Replacements in a minibinder against a Bacteroidota LEA-2 domain protein

A glutamate stood out in the binding site, an acidic side chain on a surface of strands and helices otherwise rich in hydrophobic residues. It belonged to the target, a late embryogenesis abundant protein LEA-2 subgroup domain-containing protein from Bacteroidota.

Target sequence: MKALISTLTIAVLALASCKAYKDVQEPEFRDVENVRLIDVGLLESKAGADLVYYNPNSFTVTLSSARGDVYVDDKYLGRFELEDKVSVKKRAEFIIPAILKIDNIGALKNQNEIYKKKEVKIRIDGVARLTKTGFSKEIPIKYEKMESVDKLRSILSRSK

Starting binder sequence: MEEEIKEKMKAMIEELIEEIEEMKKEIKKSGGKNKKERRKELFSLLFSFILSFAPLFAQALNQ

In silico complex, binder last:
Amino acid sequence: MKALISTLTIAVLALASCKAYKDVQEPEFRDVENVRLIDVGLLESKAGADLVYYNPNSFTVTLSSARGDVYVDDKYLGRFELEDKVSVKKRAEFIIPAILKIDNIGALKNQNEIYKKKEVKIRIDGVARLTKTGFSKEIPIKYEKMESVDKLRSILSRSK
Amino acid sequence: MEEEIKEKMKAMIEELIEEIEEMKKEIKKSGGKNKKERRKELFSLLFSFILSFAPLFAQALNQ
């Protein structure tokens, strides 16, 4: 858990300032808003969500872009991107407007392997661009965690 | 044809969105350790939401 979340923290650290490394704290996930289905095509589905985080640090940075790929058990599921840039202000909540595009064909092809397991590995590989005062740097986004499919199975058994 | 599939997907996804909203209500009621744990559960529920798209799309096609 801590190591996987640390990838996002490292991205924030890189732009915060060299002198503040020891004191940098991870953004705290607080909430999600505006979860929605934007579009369903035959090849691709598109969804959105606004992720609410808190920046406990004393520095401000702009998240100018973020994008990446999402894998389930190392098979491609889709990609995410930042809908708009985000001002990450010191000691304040900030909202990440995320867009997810899911490859319907690839997902259908792999779903029997995913649905039959008790746990699946979620892996996210991407890049974020952080900017401050005309300075920018791309930081890797890495996330990897085993997730139970019990909740997914429960949801699917209730769907008509 | 495409719009029919979209409407079926919308209906099923709206049930998932309702579960997310219920979890958010529980977070607002919670304090201390319970709130932190419920936020972790909410984060995990987002992955269940993402993972549901393929099987729900398959269900919509088979209706």

Every structure and outcome described here was computed, and none was measured.

The 63-residue binder used two helices. Helix 1 lay along target V35, L37 and V40. Helix 2 presented a series of phenylalanines and aliphatic residues, and its S44 hydrogen-bonded to that glutamate, target E147. Each mutant was made from and compared with the parent sequence, meaning the best design at that point.

Mutant 1. Replacing K to V at position 10 and F to Y at position 47 had a negative predicted effect, and neither was kept. In helix 1, V10 packed against target L37, which the lysine had only grazed. In helix 2, F47 had touched target I122, Y143 and E147, but Y47 kept only E147, and binder S44 lost its hydrogen bond. The added hydroxyl may have suited this partly hydrophobic spot poorly.

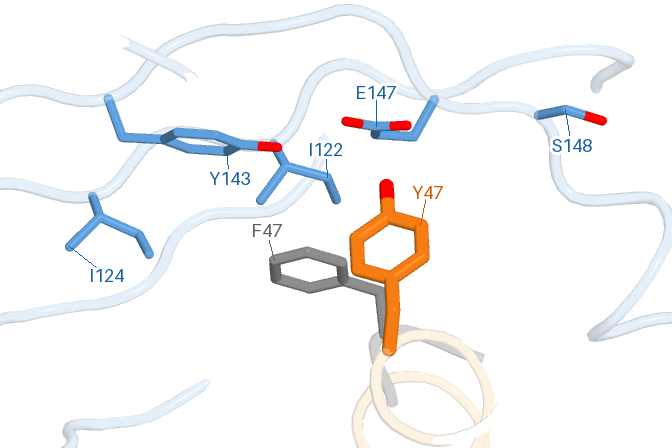
F to Y at position 47, with the old side chain gray, the new one orange, and target I122, I124, Y143, E147 and S148 blue. These views use one predicted model apiece and draw its polar contacts as dashes; the text counts only contacts that most of the models share.

Mutant 2. The predicted effect of E to N at position 15 with L to I at position 42 was positive, and this became the parent sequence. Position 15 in helix 1 stayed marginal, near target S159. In helix 2, I42 retained target F29 and V32 but left D31, perhaps a better match for a nonpolar side chain. Binder E2 and I5 also gained packing on target L42. Neither replacement could be credited alone.

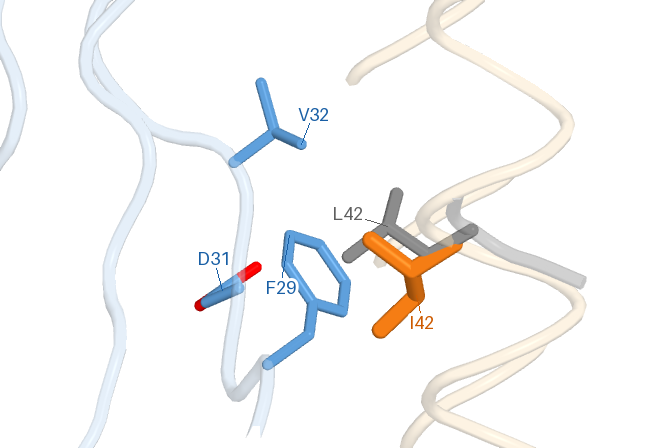
L to I at position 42, beside target F29, D31 and V32.

Mutant 3. S to A at position 48 and L to P at position 56, both in helix 2, were neutral in predicted effect and were not adopted. A48 packed on target K151 and L152, which serine had merely brushed, while P56 lost the leucine's contact with target L156. Gain and loss may have cancelled.

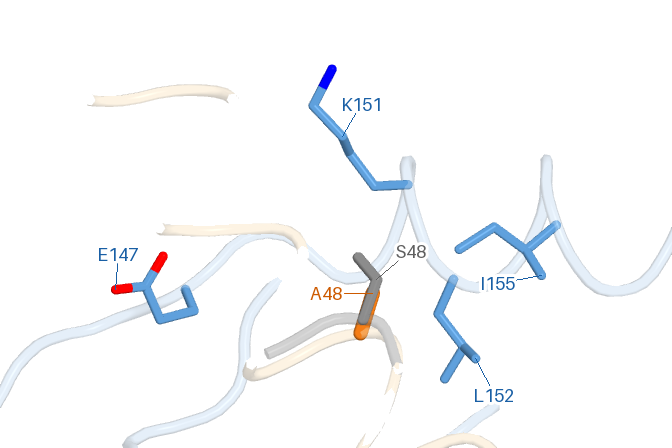
S to A at position 48, with target E147, K151, L152 and I155.

Mutant 4. With E to V at position 19 and I to F at position 50, the predicted effect was strongly negative, so the parent sequence stood. E19 in helix 1 had formed a salt bridge with target R158, and I50 in helix 2 had rested on target L77 and L100. The mutant could not be placed reliably on the target. A phenyl ring may have been too bulky at position 50, but there were no new contacts to check this against.

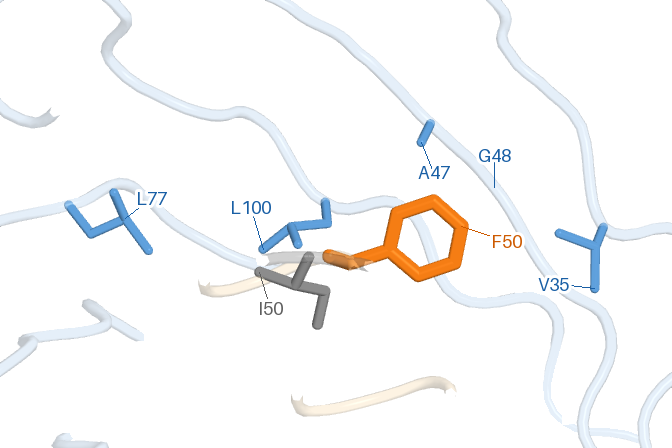
I to F at position 50, with target V35, A47, L77 and L100.

Mutant 5. L to T at position 46 and A to V at position 58 gave a large negative predicted effect and were discarded. Both lay in helix 2. L46 had lightly touched target V32, A49 and L51; T46 packed on V32. V58 made no lasting contact where alanine had skimmed target L108 and Q111. The whole binder shifted, possibly because a short, polar threonine filled the hydrophobic space poorly, or because two beta-branched residues strained the helix.

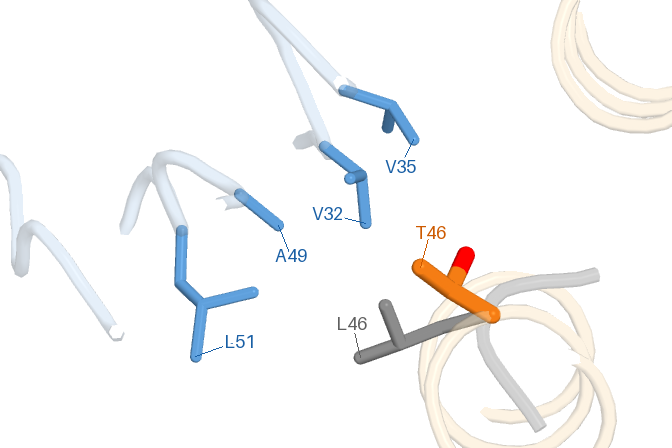
L to T at position 46, near target V32, V35, A49 and L51.

Mutant 6. For R to E at position 39 plus F to H at position 57, the predicted effect was sharply negative, and both were dropped. In helix 2, R39 had packed on target F29 and R30, and F57 on target L42 and N104. No dependable binding arrangement emerged for the mutant. Glutamate should have relieved the charge repulsion with target R30, so lost packing at either position may have mattered more.

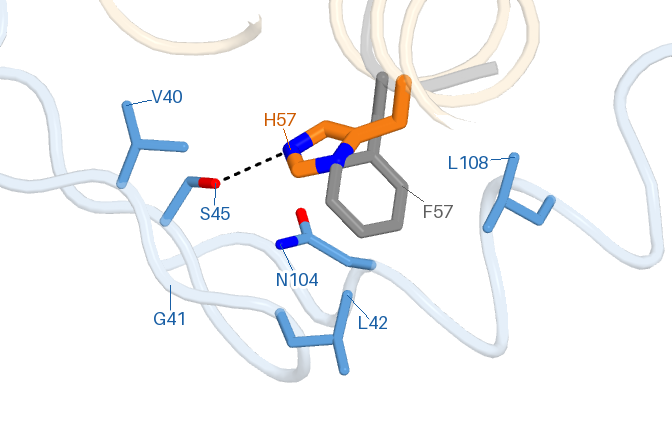
F to H at position 57, with target V40, L42, N104 and L108.

Mutant 7. S to Q at position 48 and Q to E at position 59 had a positive predicted effect and were carried forward. Unlike the short serine, Q48 hydrogen-bonded to target E147 and the backbone of L152 while packing on K151, L152 and I155. Further along helix 2, the previously unengaged position 59 gained a salt bridge with target K160. Glutamine's reach, the new charge pair, or both could have explained the gain.

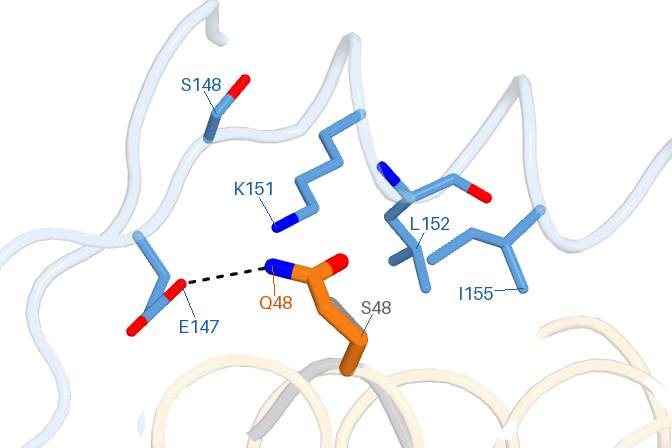
S to Q at position 48, among target E147, S148, K151, L152 and I155.

Mutant 8. The predicted effect was negligible for L to Y at position 16 with L to A at position 51, leaving the parent sequence unchanged. In helix 1, Y16 exchanged target S159 for L152 and I155. In helix 2, A51 only grazed target V72, V120, I122 and L152, where leucine had packed. The tyrosine's added hydrophobic contact may have compensated.

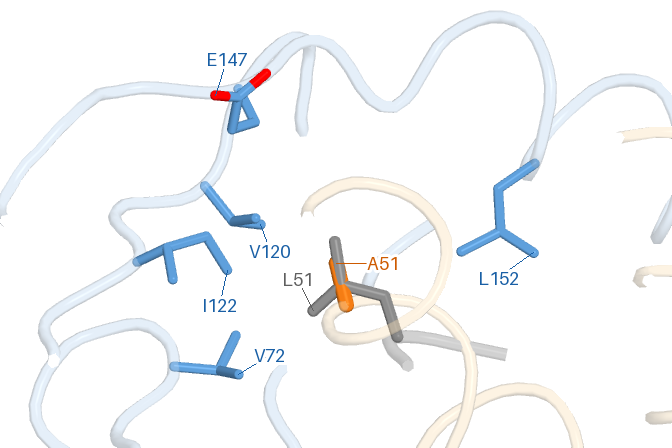
L to A at position 51, with target V72, V120, I122 and L152.

Mutant 9. E to K at position 2 and E to Q at position 19, both in helix 1, had a neutral predicted effect and were not retained. K2 still lay against target L42. Q19 lost the salt bridge with target R158 but kept packing there, and hydrogen-bonded to target S159 and the backbone of I155. These polar contacts apparently could stand in for the charge pair.

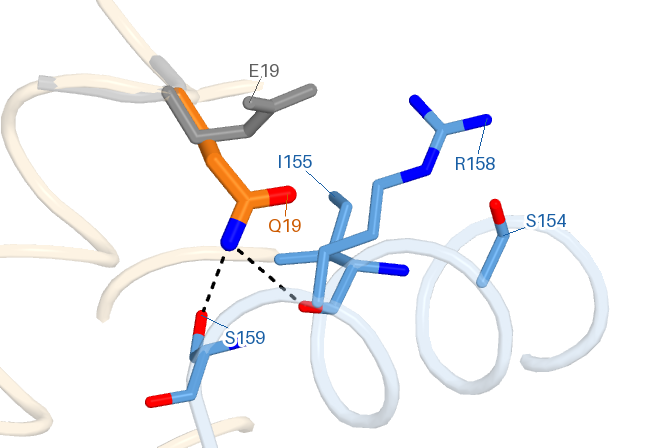
E to Q at position 19, beside target S154, I155, R158 and S159.

Mutant 10. Pairing E to D at position 2 with I to V at position 50 produced essentially no predicted effect, and the parent sequence remained. D2 preserved the contact with target L42. V50 touched target L77 as well as L100, the isoleucine's partner. Both replacements shortened a side chain without changing its character, which probably explained the tolerance.

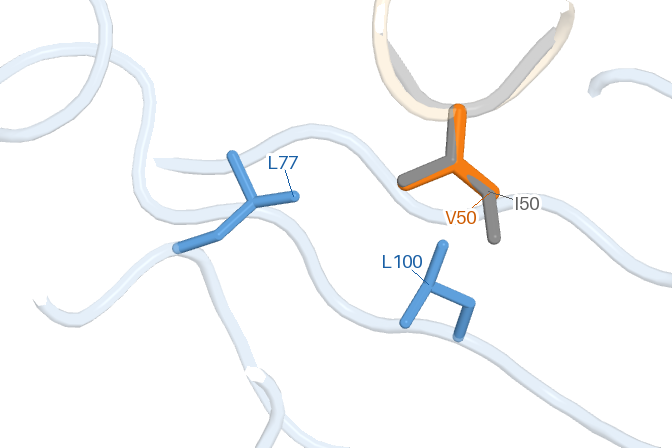
I to V at position 50, with target L77 and L100.

Mutant 11. A to L at position 54 and L to V at position 61 came out neutral in predicted effect and were set aside. In helix 2, A54 had packed only on target A107, whereas L54 also reached L77, Q111 and I114. V61 lost a faint contact with target L108, and binder F53 and L56 lost target L37 and L156, respectively. The extra packing may have been offset by these losses.

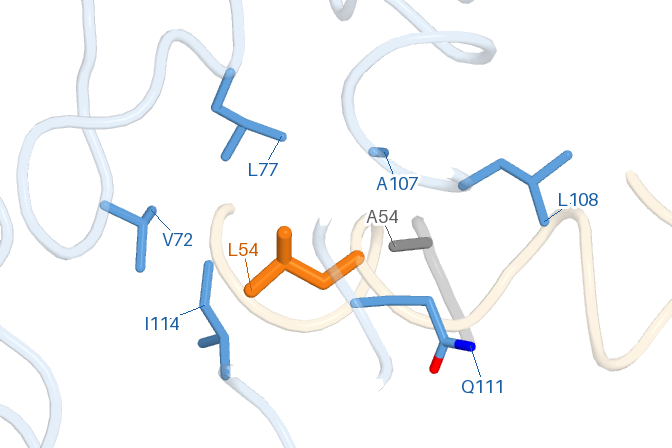
A to L at position 54, near target L77, A107, Q111 and I114.

Mutant 12. A strongly negative predicted effect followed E to Y at position 19 and P to Q at position 55, so neither was kept. Y19 packed on target K151, I155 and R158 but gave up the salt bridge. Q55 in helix 2 retained proline's partners, target Y115 and L156, while binder Q48 lost its hold on target L152. Since mutant 9 had tolerated losing that salt bridge, tyrosine's bulk or the loss of proline's backbone constraint seemed likelier causes.

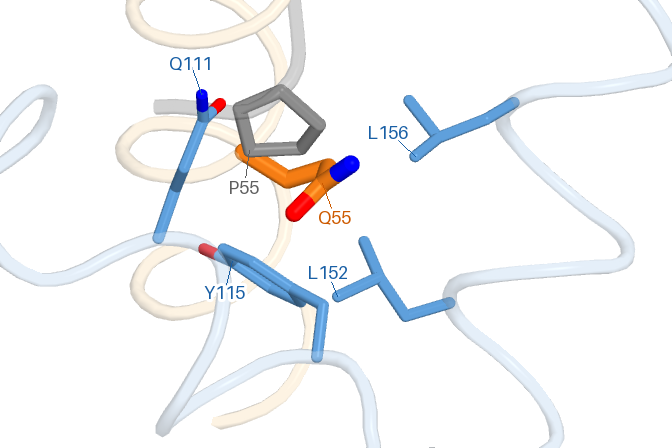
P to Q at position 55, with target Q111, Y115, L152 and L156.

Mutant 13. K to F at position 10 with L to Y at position 56 was heavily negative in predicted effect and was rejected. F10 added target V40 to the existing L37 contact, and Y56 stayed on target L156. Elsewhere, binder K6 lost target V40, and binder Q48 lost its hydrogen bond to E147. The rings may have displaced their neighbours, but the contacts did not explain so large a drop.

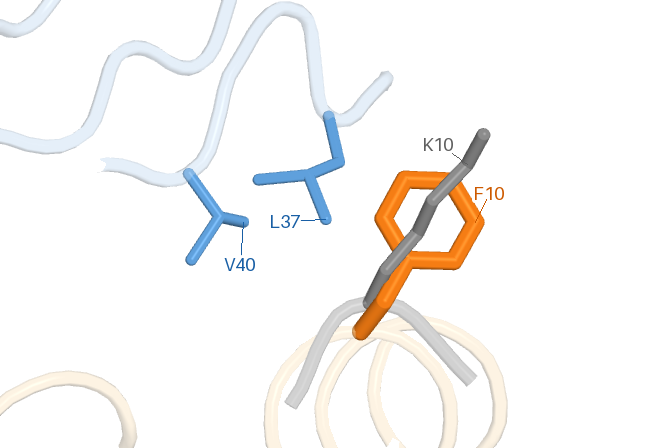
K to F at position 10, beside target L37 and V40.

Mutant 14. K to E at position 40 and A to P at position 54 yielded a positive predicted effect, and both entered the parent sequence. These helix 2 replacements could each have helped. E40, like the lysine, scarcely reached target K145, but its charge was now complementary. P54 kept target A107 and added L77, Q111 and Y115, while binder A58 gained target Q111. Because leucine had also added contacts here without a net benefit, proline's compact ring or backbone shape may have mattered more than contact alone.

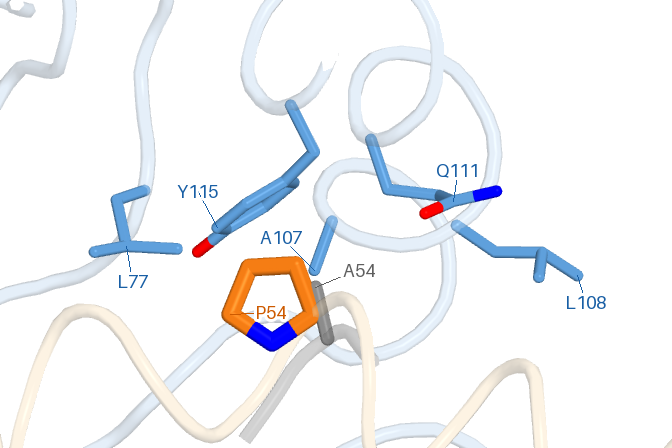
A to P at position 54, among target L77, A107, L108, Q111 and Y115.

Mutant 15. Little predicted effect came from I to E at position 5 and K to L at position 6, and the parent sequence was retained. Near the start of helix 1, E5 lost the isoleucine's packing on target L42. L6 picked up that residue while keeping lysine's contacts with target V40 and G41, so one hydrophobic side chain seemingly covered for the other.

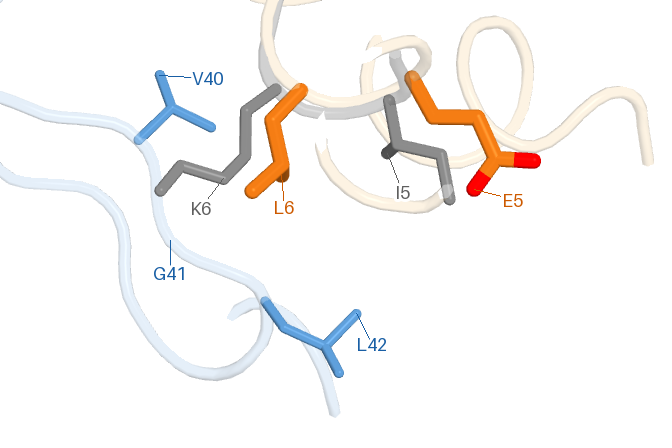
K to L at position 6 and I to E at position 5, with target V40, G41 and L42.

Mutant 16. The predicted effect of K to W at position 6 and Q to N at position 48 was strongly negative, and neither went forward. W6 added target L42 to V40 and G41, but binder E2, I5 and F57 all lost that leucine. N48 kept hydrogen bonds to target E147 and the L152 backbone, yet lost the one to the S148 backbone and the packing on K151 and L152. Crowding by tryptophan and asparagine's shorter reach were both plausible causes.

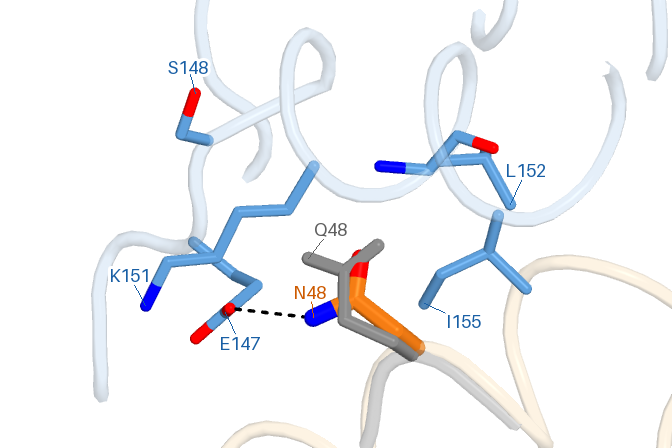
Q to N at position 48, with target E147, S148, K151, L152 and I155.

Mutant 17. L to A at position 46 and F to M at position 53 had a large negative predicted effect, leaving the parent sequence in place. A46 barely reached target V32, on which leucine had packed. M53 held target I102 but lost the ring's contact with S45. Both replacements removed hydrophobic bulk from helix 2, which probably loosened its fit.

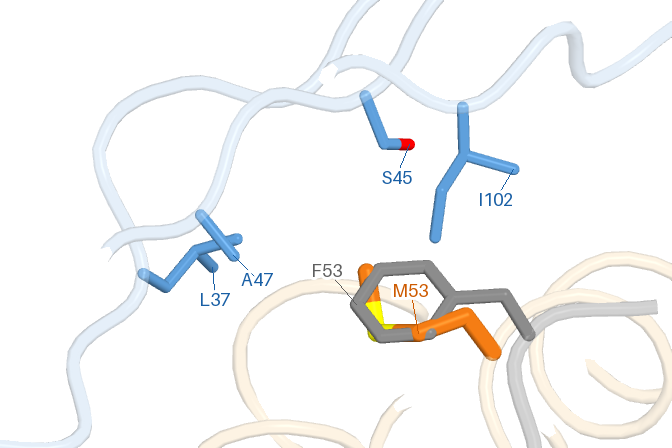
F to M at position 53, near target L37, S45, A47 and I102.

Mutant 14 was the best design overall, predicted to be far better than the start, with a confidently modelled interface. It carried E to N at position 15, K to E at position 40, L to I at position 42, S to Q at position 48, A to P at position 54 and Q to E at position 59.

Final binder sequence: MEEEIKEKMKAMIENLIEEIEEMKKEIKKSGGKNKKERREEIFSLLFQFILSFPPLFAEALNQ

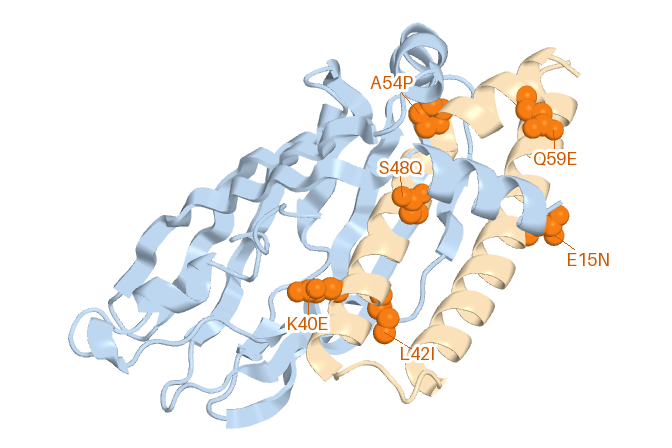
The whole final complex, with the target pale blue, the binder pale orange, and side chains that differ from the start as orange spheres.

For this target, the predictions favored a hydrophobic face along helix 2. Binder I42, F43 and L46 covered the patch around target F29 and V32, and F47 lay on target I122, I124 and Y143. Binder F49, F53 and F57 supplied rings for target V35, I102 and L42, respectively, and either isoleucine or valine at position 50 suited target L100. Facing the target's helices, the preferred design used glutamine at position 48, long enough to combine packing with hydrogen bonds, and prolines at 54 and 55. Glutamates at 40 and 59, near target lysines, accompanied gains. Helix 1 packed along target V35 to L42, and accepted glutamate or glutamine at position 19 beside target R158.

The predictions disfavored mutants with smaller side chains at binder positions 46 or 53, more polar rings at 47 or 57, asparagine at 48, glutamine at 55, or new aromatic bulk at 6, 10, 19, 50 or 56. Because replacements always came in pairs, each single-position preference remained an inference.